Client: The target is a glutaredoxin domain-containing protein from Nocardia, or possibly one domain of it.

Target sequence: MPSRDVELYMHGTPDHPRTAHSLLACRMLAYHGITYTAYDILTDQPARKRAQTASGVGMWPQVFADSEYLGGTEVLTELLRSGQLRSDRNATQP

Starting nanobody: QVQLVESGGGLVQPGRSLRLSCAASGYISSLNFMAWYRQAPGKQRELVASITSSGITNYADSVKGRFTISRDNGKNTVYLQMNSLKPEDTAVYYCNVVLSGYWGQGTQVTVSS

A model of the two together, with the target as the first chain:
């Protein structure tokens, strides 16, 4: 089954988010059962540069799916609430 | 099942404005997250602006304050108002239903003296 390759570029790590927006992004992804790869842009400068080049923004966190920049925490929340971004295995589950 | 048609591109002088339109056919545009991307020669396609079904907008830093995305759900149309155009805005502009794989064919915008 195909699934989306979700990446989160954030301040800190999912275990230790360093900003409220990064914390909320992690919590929303976990609550909705989305598997993702996290990058700590405070310590991973290549990841920071890669994300900023692809997105064209200097604000964090940044969410990507299938290598396409989607937005930050507010956009992520809307995509999850609407069901446009969801786990393929759990697409029909409450 | 969704067709997207961009229009409104053209050749303009720096400092001028253009308004792009993306007409969607089908039932998807009023309920979906819509975006404008652009691609300049030799560069990767980049997000310019996006608008959620509830009206939350997002902009690339290079266009904030100059570009405005909007939608008319009654017409299944998304717009990009581009003010104070610069040569670096030169690109093919594409509209897209986010995460759907539905893309338009693009409209060329050229900003040059």
């Amino acid at each position: 089954m195909p699934s989306r390759d979700v990446e989160l570029y954030m301040h800190g790590t999912p275990d230790h988010p360093r900003t409220a927006h990064s914390l909320l992004a992690c919590r929303m992804l976990a609550y909705h059962g989305i598997t993702y790869t996290a990058y700590d842009i405070l310590t991973d400068q290549p990841a920071r540069k890669r994300a900023q080049t692809a997105s064209g923004v200097g604000m964090w966190p940044q969410v990507f799916a299938d290598s396409e920049y989607l937005g930050g925490t507010e956009v992520l929340t809307e995509l999850l609430r609407s069901g446009q971004l969801r786990s393929d295995r759990n697409a029909t589950q409450p | 099942q969704v067709q997207l048609v961009e229009s409104g591109g053209g050749l303009v002088q720096p400092g001028r404005s253009l308004r792009l339109s993306c007409a969607a056919s089908g039932y998807i545009s009023s309920l979906n997250f819509m975006a404008w991307y652009r691609q300049a020669p030799g560069k990767q396609r980049e997000l310019v602006a996006s608008i959620t079904s509830s009206g939350i907008t997002n902009y690339a830093d290079s266009v904030k304050g100059r570009f405005t995305i909007s939608r008319d759900n009654g017409k299944n149309t998304v717009y990009l108002q581009m003010n104070s155009l610069k040569p670096e805005d030169t690109a093919v502009y594409y509209c897209n239903v986010v995460l759907s794989g539905y893309w338009g064919q693009g409209t060329q915008v050229t900003v040059s003296s």

Consultant: The structures and binding effects here are computed rather than measured, so they may be mistaken.

Client: Numbering sequentially along each chain, what does T52S do in the nanobody's CDR2?

Consultant: The modelled interaction is essentially unchanged, so Thr52 stays. Threonine rests against Glu78 on a target helix, while serine, a methyl group smaller, only grazes it. New contacts elsewhere may compensate, including a salt bridge from the binder's Arg45 to the target's Glu68.

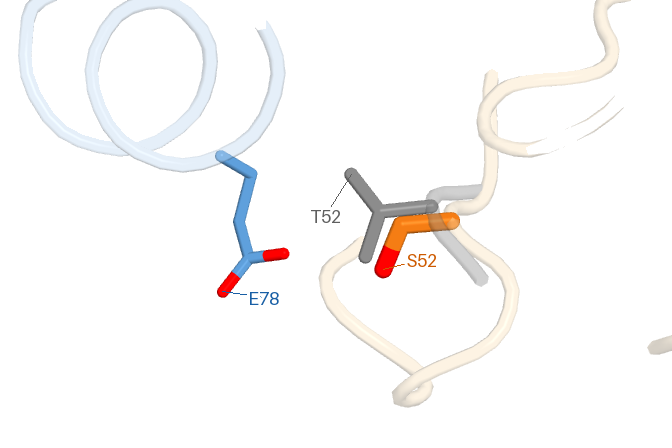
T52S beside the target's Glu78, with the old side chain in gray, the new one in orange and target residues in blue. Here and below, any dashes link polar atoms that lie close in one sampled model; the text follows the consensus of the predictions, so the two can differ.

Client: What about F33W+S54K?

Consultant: This variant is predicted to bind far more weakly. In CDR1, Phe33 lies against the target's Val75 and Leu79, while the binder's Ser54 hydrogen-bonds to Glu78. With both replaced, no reliable binding arrangement emerges. Tryptophan may be too bulky, or lysine too long to replace serine's bond, but the effects cannot be separated.

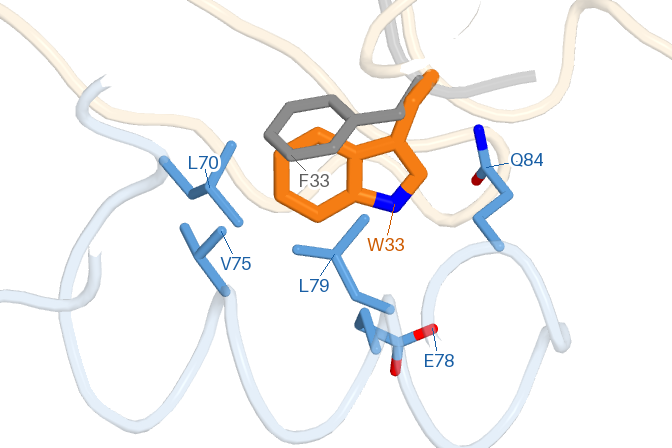
F33W with target residues Leu70, Val75, Glu78, Leu79 and Gln84.

Client: And V98K, in CDR3?

Consultant: The modelled interaction gets much stronger, making this the best design so far. Valine offered only a backbone hydrogen bond to the target's Gln84. Lysine instead reaches a target strand, lying along Glu68 and Leu70, forming a salt bridge with Glu68 and hydrogen-bonding to the backbone of Tyr69. Its long hydrocarbon stem and charged tip seem well matched to this partly greasy, partly acidic surface.

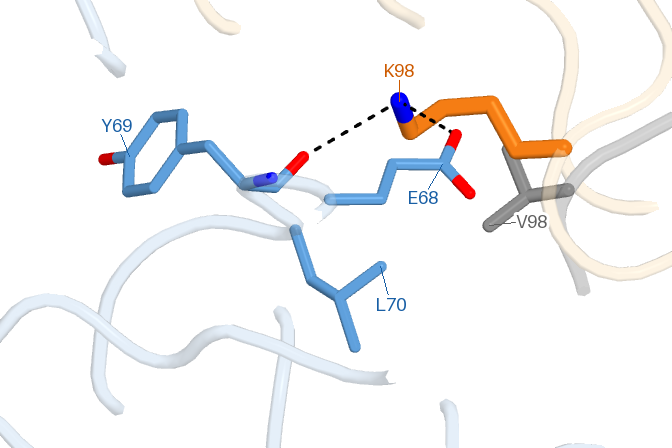
V98K with the target's Glu68, Tyr69 and Leu70.

Client: With Lys98 in place, how does F33L fare?

Consultant: It ranks about the same and is not adopted. Leucine covers the same target residues as phenylalanine, namely Leu70, Val75 and Leu79, so this hydrophobic patch apparently does not require an aromatic ring.

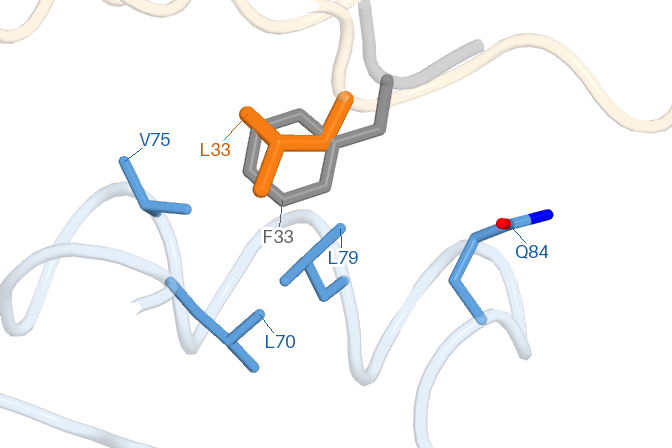
F33L among target residues Leu70, Val75, Leu79 and Gln84.

Client: What happens with S53D+I56Q in CDR2?

Consultant: The pair is computed to be strongly unfavorable. The binder's Ser53 hydrogen-bonds to the target's Glu78, and its Ile56 leans on Glu74, but the variant cannot be placed with confidence. Aspartate would bring negative charge next to a glutamate, a plausible cause, although glutamine at 56 could also contribute.

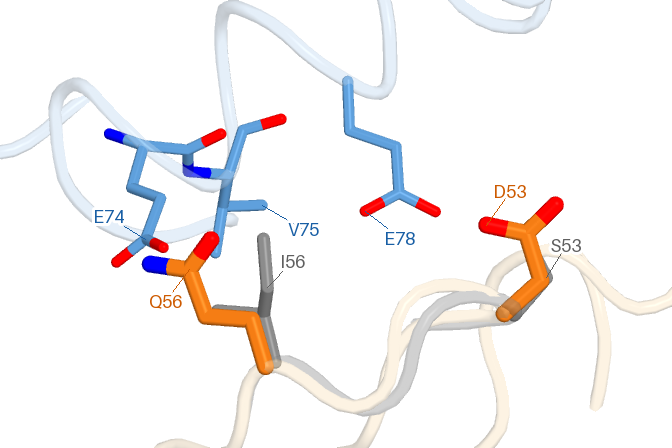
S53D+I56Q overlaid on the earlier design's pose, near the target's Glu74, Val75 and Glu78.

Client: How about L99A in CDR3?

Consultant: Predicted binding is much weaker. Leu99 nestles against the target's Arg4, Leu70 and Gln84, and its backbone hydrogen-bonds to Arg4. Alanine leaves no dependable model of the complex. Since it can still make backbone bonds, the missing hydrophobic bulk is the likely problem.

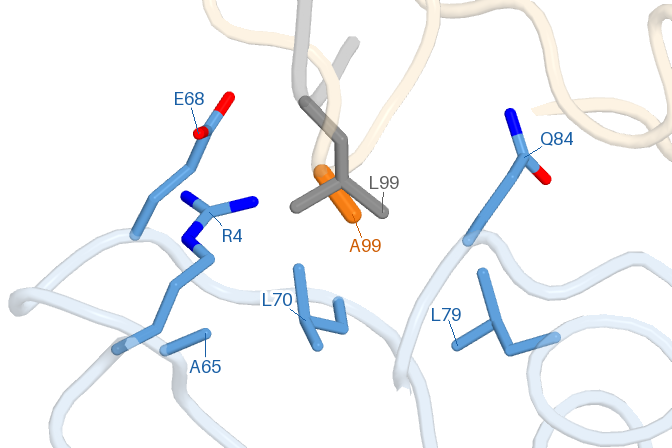
L99A with surrounding target residues, including Arg4, Leu70 and Gln84.

Client: What is the prediction for S54N+I56H?

Consultant: It ranks far worse than the best design so far. Ser54 holds the target's Glu78 through both backbone and side chain, and Ile56 contacts Glu74. After the swap, the nanobody's position is uncertain. Both replacements can donate hydrogen bonds, so that ability alone seems insufficient, though neither can be singled out.

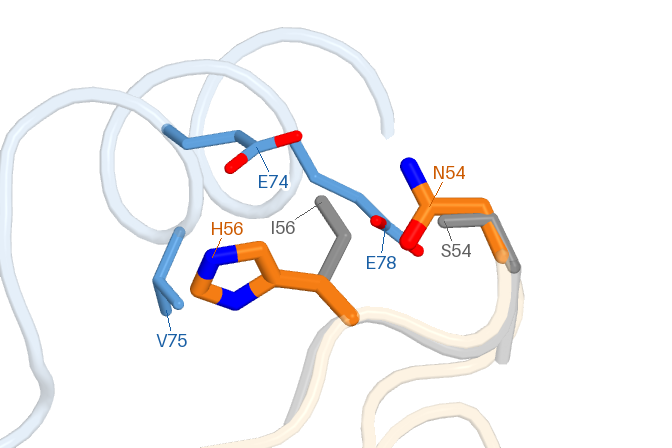
S54N+I56H superimposed on the earlier design's pose, with target residues Glu74, Val75 and Glu78.

Client: And I56V+L99Y?

Consultant: The modelled interaction weakens greatly, and no trustworthy pose remains. Valine shortens the side chain that meets the target's Glu74, while tyrosine puts a large ring where leucine fitted among Arg4, Leu70 and Gln84. Crowding at 99 is a reasonable guess, but the valine may share responsibility.

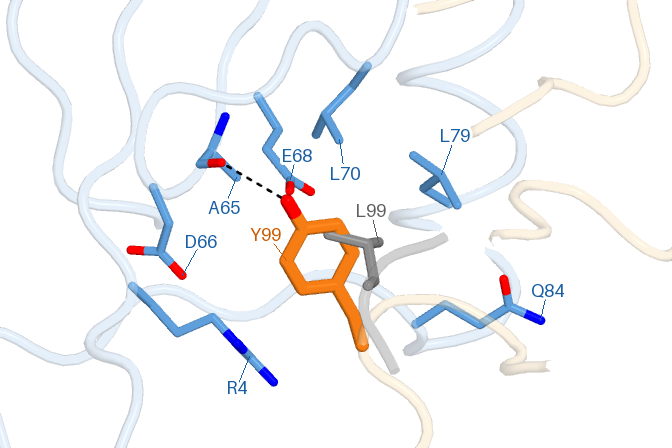
L99Y with nearby target residues, including Arg4, Glu68, Leu70 and Gln84.

Client: What does F33L+N58I give?

Consultant: This variant is predicted to bind more tightly and becomes the best design so far. Leu33 keeps the hydrophobic contacts of phenylalanine. The binder's Asn58 hardly reached the target's Gly71, whereas isoleucine sits against Tyr69, Gly71 and Val75. Because F33L alone made little difference, the gain probably comes from this added nonpolar contact at 58. It comes even though Lys98 loses its salt bridge to the target's Glu68 and its contact with Leu70.

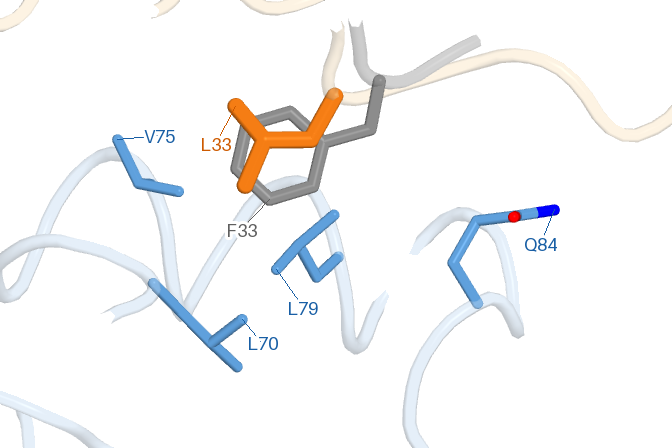
F33L beside the target's Leu70, Val75, Leu79 and Gln84.

Client: Carrying those two forward, what does I56P do?

Consultant: It is computed to be unfavorable. Isoleucine rests on the target's Glu74, while proline only brushes Glu74 and Glu78. Its compact ring probably lacks the reach, and it may also constrain CDR2. A new hydrogen bond from the binder's Tyr37 to Glu68 accompanies the loss of one from the Leu99 backbone to that same target residue.

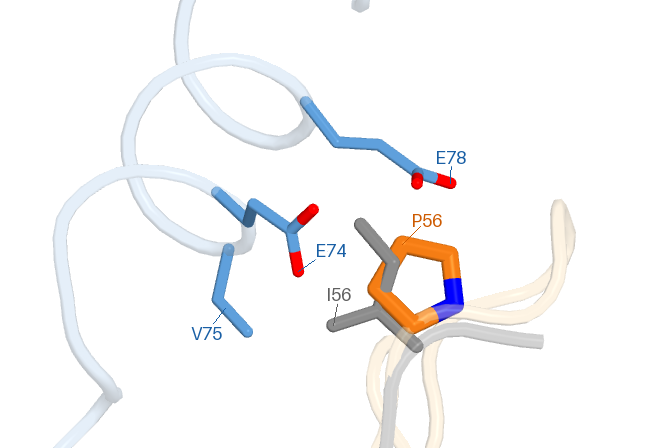
I56P near target residues Glu74, Val75 and Glu78.

Client: How does S54H compare?

Consultant: It ranks worse, so serine stays. Histidine preserves both hydrogen bonds to the target's Glu78 and even adds packing against it. The contacts do not explain this result.

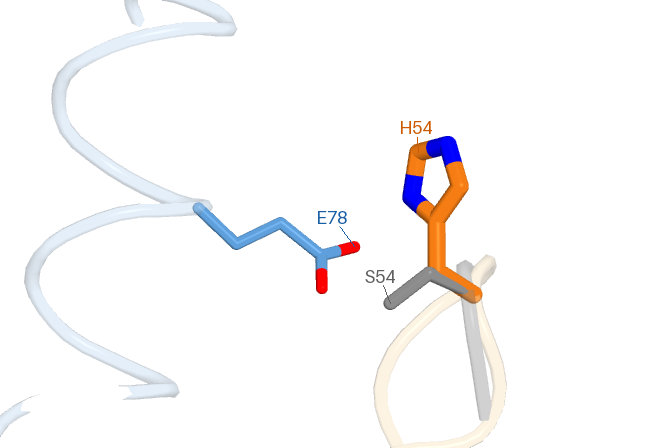
S54H next to the target's Glu78.

Client: What about I56T+L99H?

Consultant: Much weaker binding is predicted, without a convincing arrangement of the two proteins. Ile56 had contacted the target's Glu74, while Leu99 had lain against Arg4, Ala65 and Leu70, with backbone bonds to Arg4 and Glu68. Both mutations make a hydrophobic side chain more polar, which may undermine packing at either site.

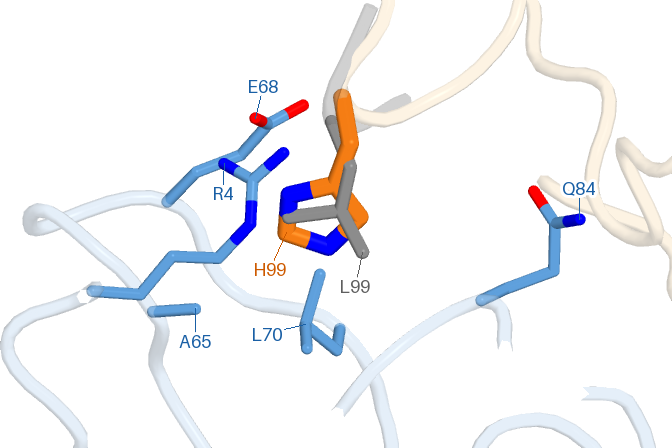
L99H laid over the earlier design's pose, with the target's Arg4, Ala65, Glu68, Leu70 and Gln84.

Client: And T52V+S54R?

Consultant: The modelled interaction gets weaker. In the best design so far, Thr52 touches the target's Val75 and Glu78 and hydrogen-bonds to Glu78. Valine, lacking the hydroxyl, keeps only the packing on Glu78. Arg54 finds no stable partner despite its complementary charge, so serine's bonds to Glu78 disappear too. These combined losses seem to outweigh new CDR1 contacts with the target's Ser82 and Gln84.

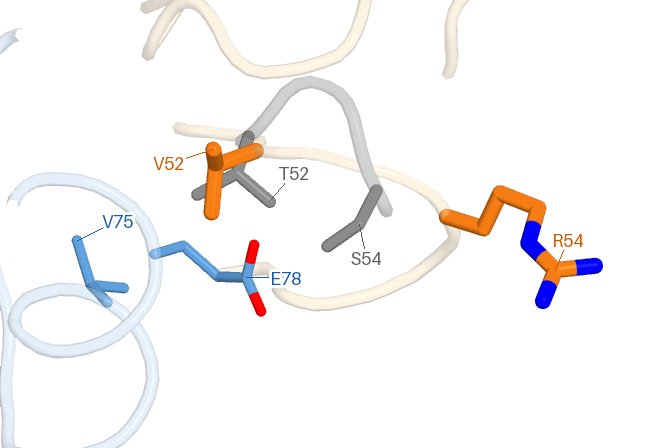
T52V+S54R with target residues Val75 and Glu78.

Client: What does T52Q do?

Consultant: This mutation is computed to be highly unfavorable. Threonine's contacts with the target's Val75 and Glu78 give way to a complex that cannot be modelled reliably. Since serine was tolerated in the starting design, glutamine may simply be too long for the space beside the helix.

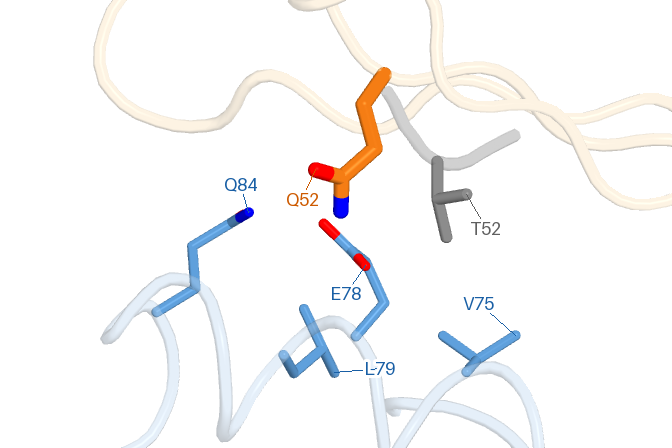
T52Q with the target's Val75, Glu78, Leu79 and Gln84.

Client: How does L99I fare?

Consultant: The variant is predicted to bind more weakly. Isoleucine keeps contact with the target's Leu70 and picks up Leu79 and Gln84, but loses leucine's packing on Arg4 and Ala65 and the backbone bonds to Arg4 and Glu68. The two side chains are equal in size, so branching closer to the backbone probably changes how the loop sits.

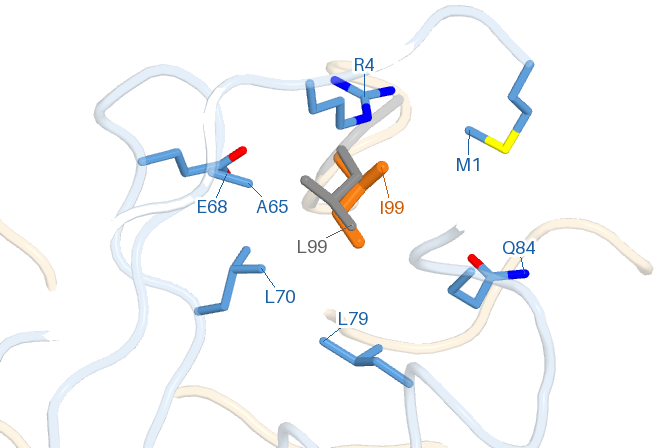
L99I among target residues including Arg4, Ala65, Glu68, Leu70, Leu79 and Gln84.

Client: What about N32V in CDR1?

Consultant: The modelled interaction strengthens, and this becomes the best design so far. Asparagine touched only the target's Gln84, while valine also meets Ser82 on the helix. The binder's Leu99 gains contacts with Leu79 and Gln84, though it loses its backbone bond to Glu68. A compact nonpolar group may settle more closely against this end of the helix.

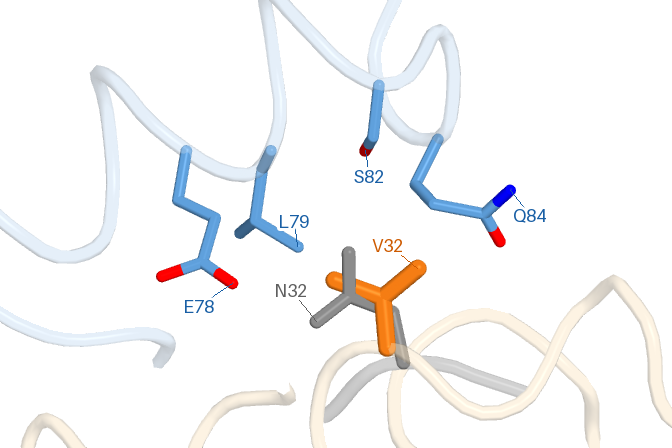
N32V with the target's Glu78, Leu79, Ser82 and Gln84.

Client: Which design comes out best overall?

Consultant: The one carrying N32V+F33L+N58I+V98K. It is predicted to bind far more tightly than the starting nanobody, with a confidently modelled interface.

Its sequence: QVQLVESGGGLVQPGRSLRLSCAASGYISSLVLMAWYRQAPGKQRELVASITSSGITIYADSVKGRFTISRDNGKNTVYLQMNSLKPEDTAVYYCNVKLSGYWGQGTQVTVSS

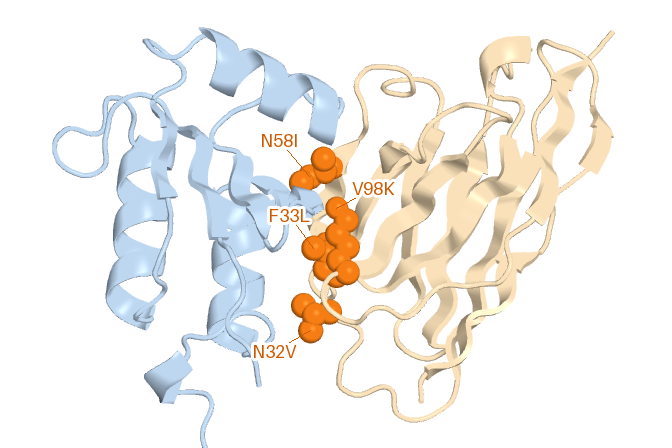
The whole final complex, with the target in pale blue, the binder in pale orange and side chains that differ from the start as orange spheres.

Client: So what does this target want from a binder?

Consultant: The predictions favor hydrophobic cover for the target's Tyr69, Leu70, Val75 and Leu79. That means leucine or phenylalanine at binder position 33, isoleucine at 58, and leucine at 99, which also reaches the target's Arg4. Valine suits position 32, beside the target's Ser82 and Gln84.

They also favor small hydroxyl residues at binder positions 52 to 54 around the target's Glu78, with Ile56 against Glu74. Lysine at 98 gives the largest predicted gain. In the final model it packs along the target's Glu68 and Leu70 and bonds to the Tyr69 backbone, without a salt bridge. In the framework, Leu47 meets the target's Tyr69 and Asp61 holds the loop from Gly56 to Gly58, though neither is varied here.

The predictions argue against shrinking or reshaping Leu99, proline at 56, and larger residues at 52 or 54. Negative charge at 53 and positive charge at 54 also look risky, although both appear only alongside other mutations.